# A nanobody against a Bacillaceae sulfurtransferase

We start with a 126-residue nanobody that has no well-defined way of sitting on its target, a sulfurtransferase from Bacillaceae. Every structure and binding outcome we discuss is a computed prediction, not a measurement.

Here is the target: MFIYTVSAIGAGLLYMLYKRYVPVLGVPCREDFSDQLDSNDILLDIRDYNVASKNPINGSYSIPAAYLLRYMEEIPGKQVHIVASDRLEKNWAIRVLRKKGYRVIGYSLAGCGCQ

And here is the starting nanobody: EVQLVESGGGVVQPGGSLRLSCAASGFIKHFLMMYWYRQAAGIERELIASIEKSGSIDYVKSVKGRFTISRDNSENTMYLQMNSLRAEDTGLYYCAKSSRVPVSDDGEPSEEYGYWGQGTLVTVSS

Predicted structure:
């Protein structure tokens, strides 16, 4: 009884860590995205509205991560470069977008670069 | 530079119809949201209709069933068909377009992600 309860809690914790930190293969980090995007590529800013409003990104489409599932069909193209606040936000967005048929061609982390 | 130009306003009798249009000039590729606002004399500007790129539409109660918003994404143009016009529909009608989706409030598009037209006057009087 006791061993099985501890194991269930441990598995639950590992599942939560997996969901937070799983690296997303094949999506490069790009700090110089503004010069590299084609006319058909979408610059998608998934930061919170307050953060995006204080440091707006010219030419971007602002859809905060919390609203991405609701508004994903509004994205005017299938190839996106995402701008996120942190790695958890970026990883979640990449998984969700790929599941719905979007190609994530790169990402940027505002304020901390590609490390 | 992006400019929005409204057209189609004018003077009409109660019960009549007008069709407003809003064209965008410049090299902007797409807008996520398009909006119609109106402002009567002495009153704050109010949102009356919105349309998403996907075609999802929302109206304020006072115009629902009488006004129809539509958009042509290939020309970045939005329309407002106004039928059964009433005296209280008199006002300055503004077009707004945004590259930002709405989040939980009725606020105006932000200056950084939104664009406004100059307005077109609609007068409903007998």

Residues are numbered sequentially along each chain, without an antibody numbering scheme. Each variant is built on the best design so far and compared with it.

## The three binding loops

Let's begin in the binder's CDR3 with V101W, which is predicted to diminish binding. Tryptophan offers far more surface to bury than valine, but the nanobody finds no reliable position with either, so contacts cannot tell us why.

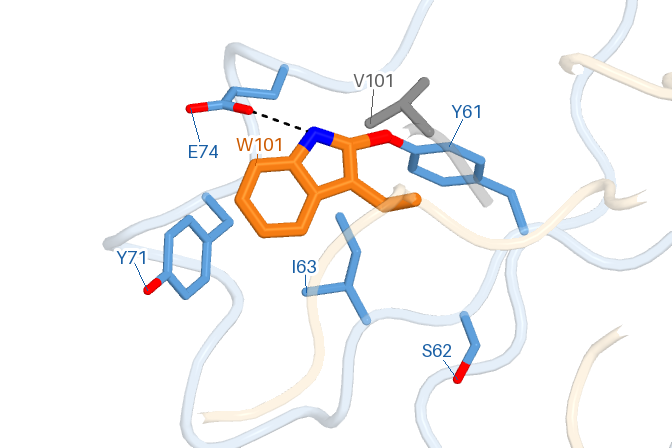
V101W near target Y61, S62, I63, Y71 and E74, with the old binder laid onto the new pose, the old side chain gray, the new one orange and target residues blue. Throughout, dashed lines are the polar contacts of just the one model drawn; the text goes by what most predictions agree on, which may be fewer bonds.

H30W/S54K/Y113L changes one residue in each loop and gives a poorer predicted binder. Its placement remains uncertain, and we cannot separate the effects of the three substitutions.

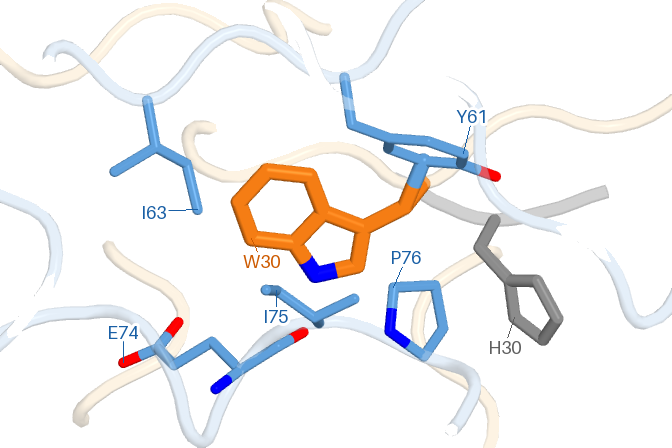
H30W with target Y61, I63, E74, I75 and P76.

For L32V/S99W/V101M, the predicted effect is also negative. It shortens a CDR1 side chain and enlarges two in CDR3, again without a dependable interface to interpret.

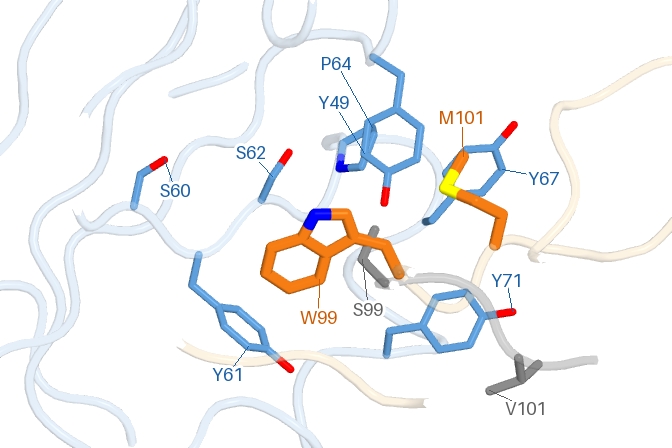
S99W and V101M near target Y49, Y61, S62, Y67 and Y71, with the old binder laid onto the new pose.

P102V, in CDR3, is predicted to diminish binding as well. Proline restricts the backbone, so replacing it may loosen the loop, although we have no contacts to support that idea. We keep the starting design.

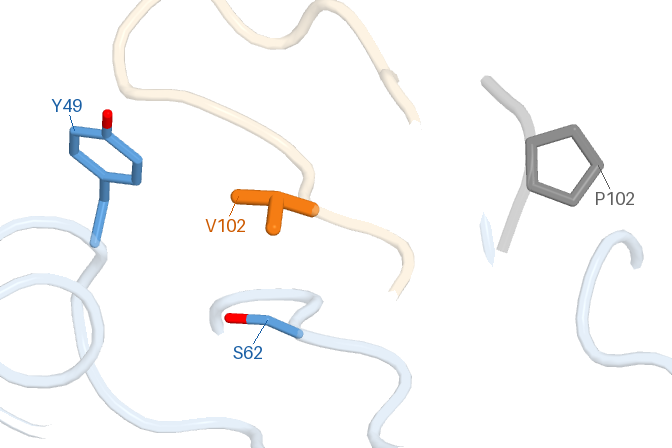
P102V near target Y49 and S62, with the old binder laid onto the new pose.

Now take E52T, in CDR2, which is predicted to boost binding. The nanobody settles into a defined position, where its T52 lies against target E74 and hydrogen-bonds to it. Glutamate would put one negative charge beside another, so threonine plausibly replaces a repulsion with a small hydrogen-bond donor. We carry E52T forward.

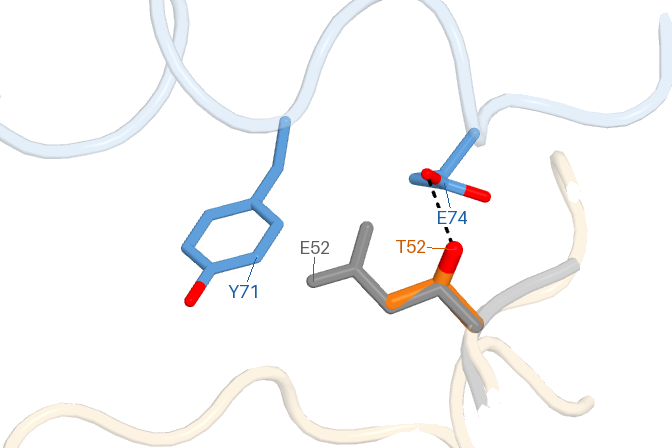
E52T with target Y71 and E74.

## CDR1 and the target strand at Y61

With K29I, in CDR1, the predicted effect is strongly negative. Binder K29 was hydrogen-bonding through its backbone to target Y61, and with isoleucine the nanobody's placement becomes uncertain. Isoleucine has the same backbone groups, so that bond alone does not explain the loss.

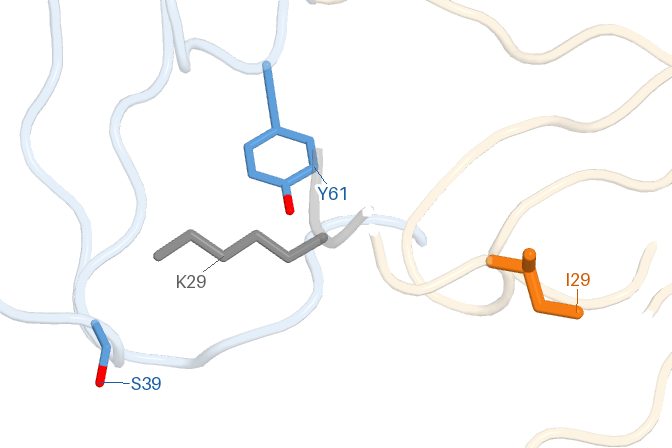
K29I near target S39 and Y61, with the variant laid onto the earlier design's pose.

Reversing the charge with K29E also makes a far poorer predicted binder. Again, the arrangement that supported the bond to target Y61 is no longer dependable. Since neither a hydrophobic nor an acidic residue stands in for lysine, its positive charge or flexible reach may matter. K29 stays.

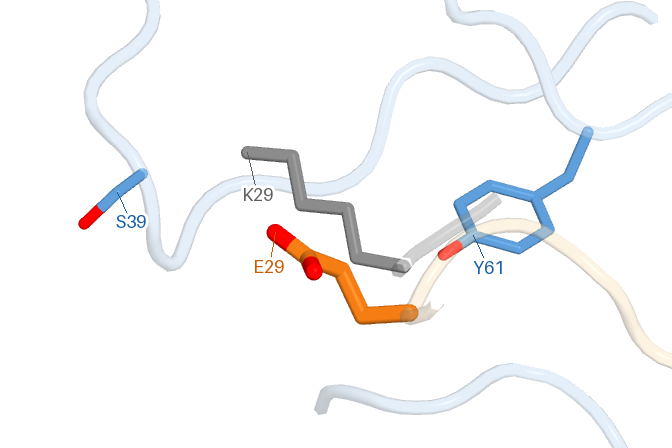
K29E near target S39 and Y61, with the variant laid onto the earlier design's pose.

## CDR3 and the surface around target Y49, S62 and Y67

S104D gives us a better predicted binder. Serine at this CDR3 position had no lasting contact with the target, whereas the backbone of D104 hydrogen-bonds to target Y67. Meanwhile, binder V103 gives up its own backbone bond to that tyrosine. Because one bond replaces another, aspartate may be helping indirectly, through the shape of the loop. The best design so far now carries E52T/S104D.

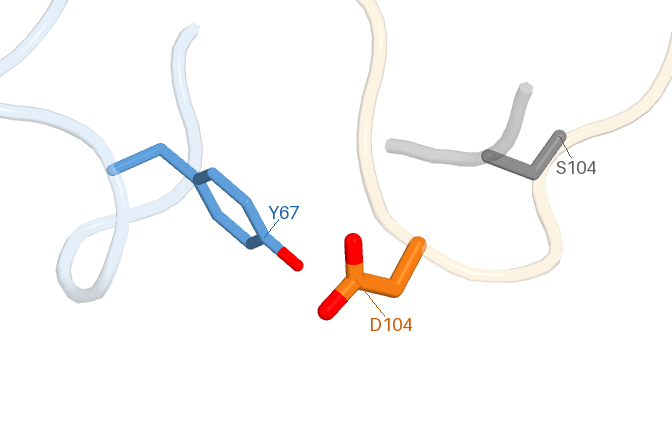
S104D with target Y67.

R100Y is predicted to diminish binding sharply. The binder's arginine rests against target Y49 and S62 and hydrogen-bonds to target S53, while the tyrosine variant has no settled position. A rigid ring probably cannot reproduce arginine's combination of a flexible stem for packing and a polar tip for bonding.

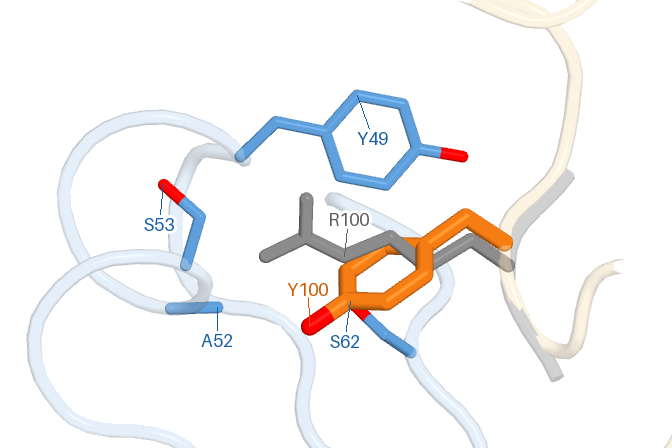
R100Y with target Y49, A52, S53 and S62.

Changing three CDR3 residues together, R100M/V101L/Y113S, has a large negative predicted effect. Beyond the arginine's contacts, consider what was there. Binder V101 bonded through its backbone to target Y49 and to the backbone of target S62, while packing against target I63 and Y71. Binder Y113 only grazed the target around P56 and S62. None of this can be placed reliably in the variant, and we cannot blame any one substitution.

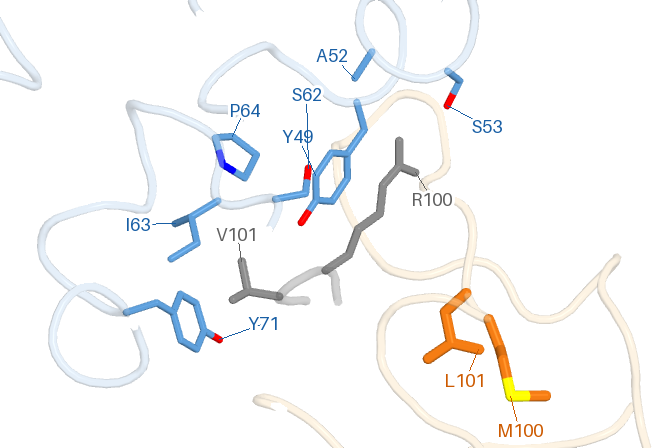
V101L and R100M near target Y49, S53, S62, I63 and Y71, with the variant laid onto the earlier design's pose.

R100T yields a poorer predicted binder, though the drop is smaller than with tyrosine. The nanobody stays in place, and T100 sits against target S62, hydrogen-bonding to both its backbone and its side chain. But arginine's contacts with target Y49 and S53 disappear, as does the backbone bond from binder V101 to Y49. We can infer that reaching across this patch is worth more than bonding closely to one residue.

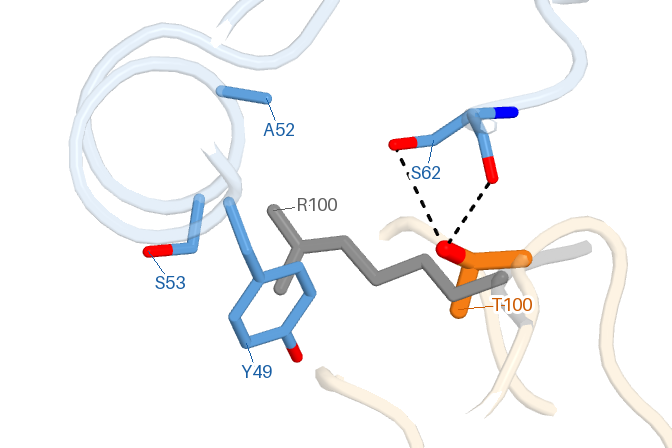
R100T with target Y49, A52, S53 and S62.

Next door, V101S is predicted to diminish binding greatly. Serine could in principle make valine's backbone bonds, yet the binder loses its defined placement. This suggests that valine's hydrophobic contact with target I63 and Y71 helps hold the backbone in register. Recall that tryptophan was also unfavorable here in the starting design, so size seems to matter too. We retain both R100 and V101.

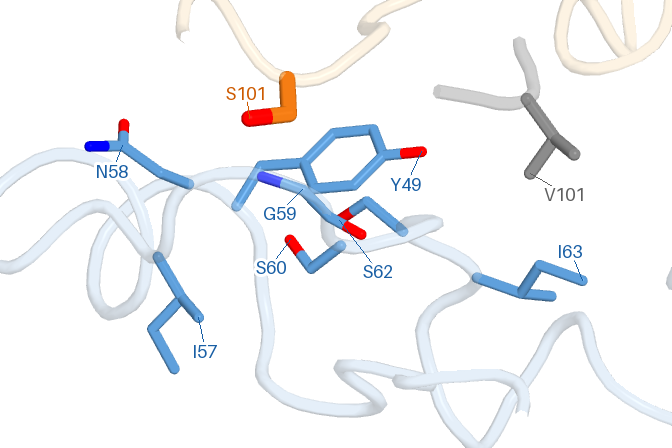
V101S near target Y49, I57, S60, S62 and I63, with the variant laid onto the earlier design's pose.

## The loops around target E74 and Y61

Back in CDR2, S54F makes a much poorer predicted binder. Binder S54 hydrogen-bonds to target E74 through both its backbone and its hydroxyl, and with phenylalanine no clear binding arrangement remains. A bulky ring with no donor group is probably a poor match for this acidic spot.

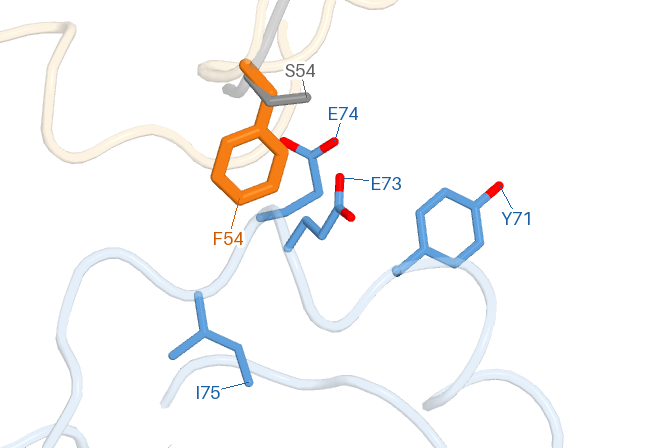
S54F near target Y71, E73, E74 and I75, with the variant laid onto the earlier design's pose.

H30Y/S99T/V103P, spanning CDR1 and CDR3, is predicted to boost binding greatly. Where binder H30 lay against target G59 and Y61, Y30 packs against target P76 and bonds through its backbone to Y61. Binder T99 keeps serine's backbone pairing with target S62 and adds packing against Y61, plausibly through its extra methyl group. Binder P103 only brushes target Y49, whereas valine lay against Y49, P64 and Y67.

The changes spread further. Binder K29 gains a hydrogen bond to target N40, binder L32 shifts from target E74 to P76, and binder S54 now touches target E73. Binder D104 loses its bond to target Y67. The loops may be settling into a better overall fit, but we cannot credit a single substitution. All three join the best design so far.

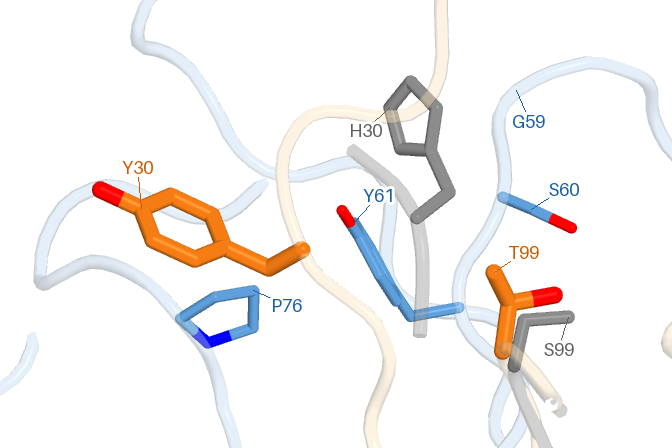
S99T and H30Y with target G59, S60, Y61 and P76.

On that background, the predicted effect of T52W is negative. Tryptophan keeps contact with target E74 and extends to Y71, and binder E112 picks up contact with target S53. However, threonine's hydrogen bond to E74 is gone, and the added packing apparently does not compensate. We keep T52.

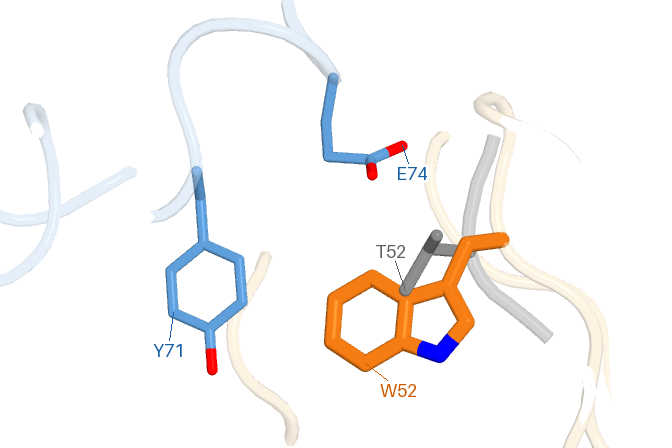
T52W with target Y71 and E74.

T99I, in CDR3, produces a far poorer predicted binder. Threonine lay against target Y61 and paired with the backbone of target S62, but isoleucine leaves the nanobody's position unresolved. Both side chains branch close to the backbone, so the likelier cause is the extra bulk or the loss of the hydroxyl that serine and threonine share.

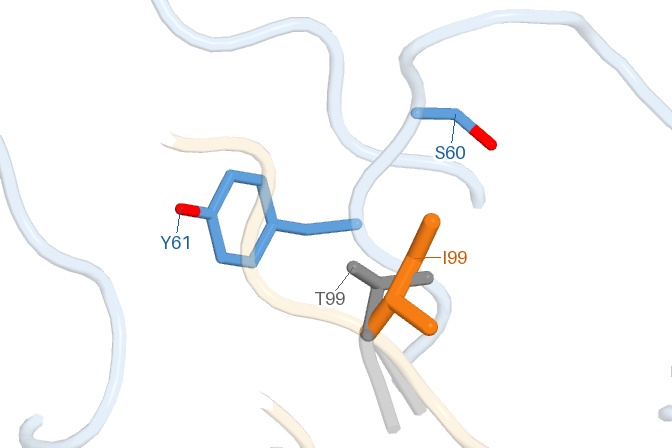
T99I with target S60 and Y61.

## The whole interface

The best design overall carries H30Y/E52T/S99T/V103P/S104D. It is a far better predicted binder than the start, although confidence in its modelled interface is only moderate.

Here is its sequence: EVQLVESGGGVVQPGGSLRLSCAASGFIKYFLMMYWYRQAAGIERELIASITKSGSIDYVKSVKGRFTISRDNSENTMYLQMNSLRAEDTGLYYCAKSTRVPPDDDGEPSEEYGYWGQGTLVTVSS

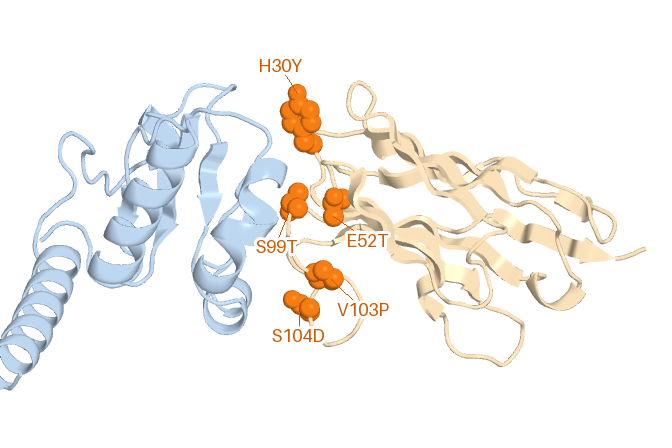
The whole final complex, with the target pale blue, the binder pale orange and the side chains that differ from the start as orange spheres.

So what does this target want? The predictions favor a CDR3 whose backbone pairs with target S62 at binder positions 99 and 101. They favor a small hydroxyl-bearing residue at 99, arginine at 100 to reach target Y49 and S53, and a compact hydrophobic valine at 101 against target I63 and Y71. Proline is preferred to valine at binder position 102, where it meets target Y67 and Y71. Farther along, binder E112 and Y113 rest against target P56.

In CDR2, they favor small hydrogen-bond donors, T52 and S54, facing the target's acidic E73 and E74 patch. In CDR1, they favor lysine at 29, which bonds to target N40, while binder Y30 and L32 cover target P76. The support for Y30, T99 and P103 over the original residues applies to them as a set.

On the binder, the predictions argue against glutamate at 29 or 52, isoleucine at 29 or 99, a short polar side chain at 100 or 101, and large aromatic rings at 52, 54, 100 or 101.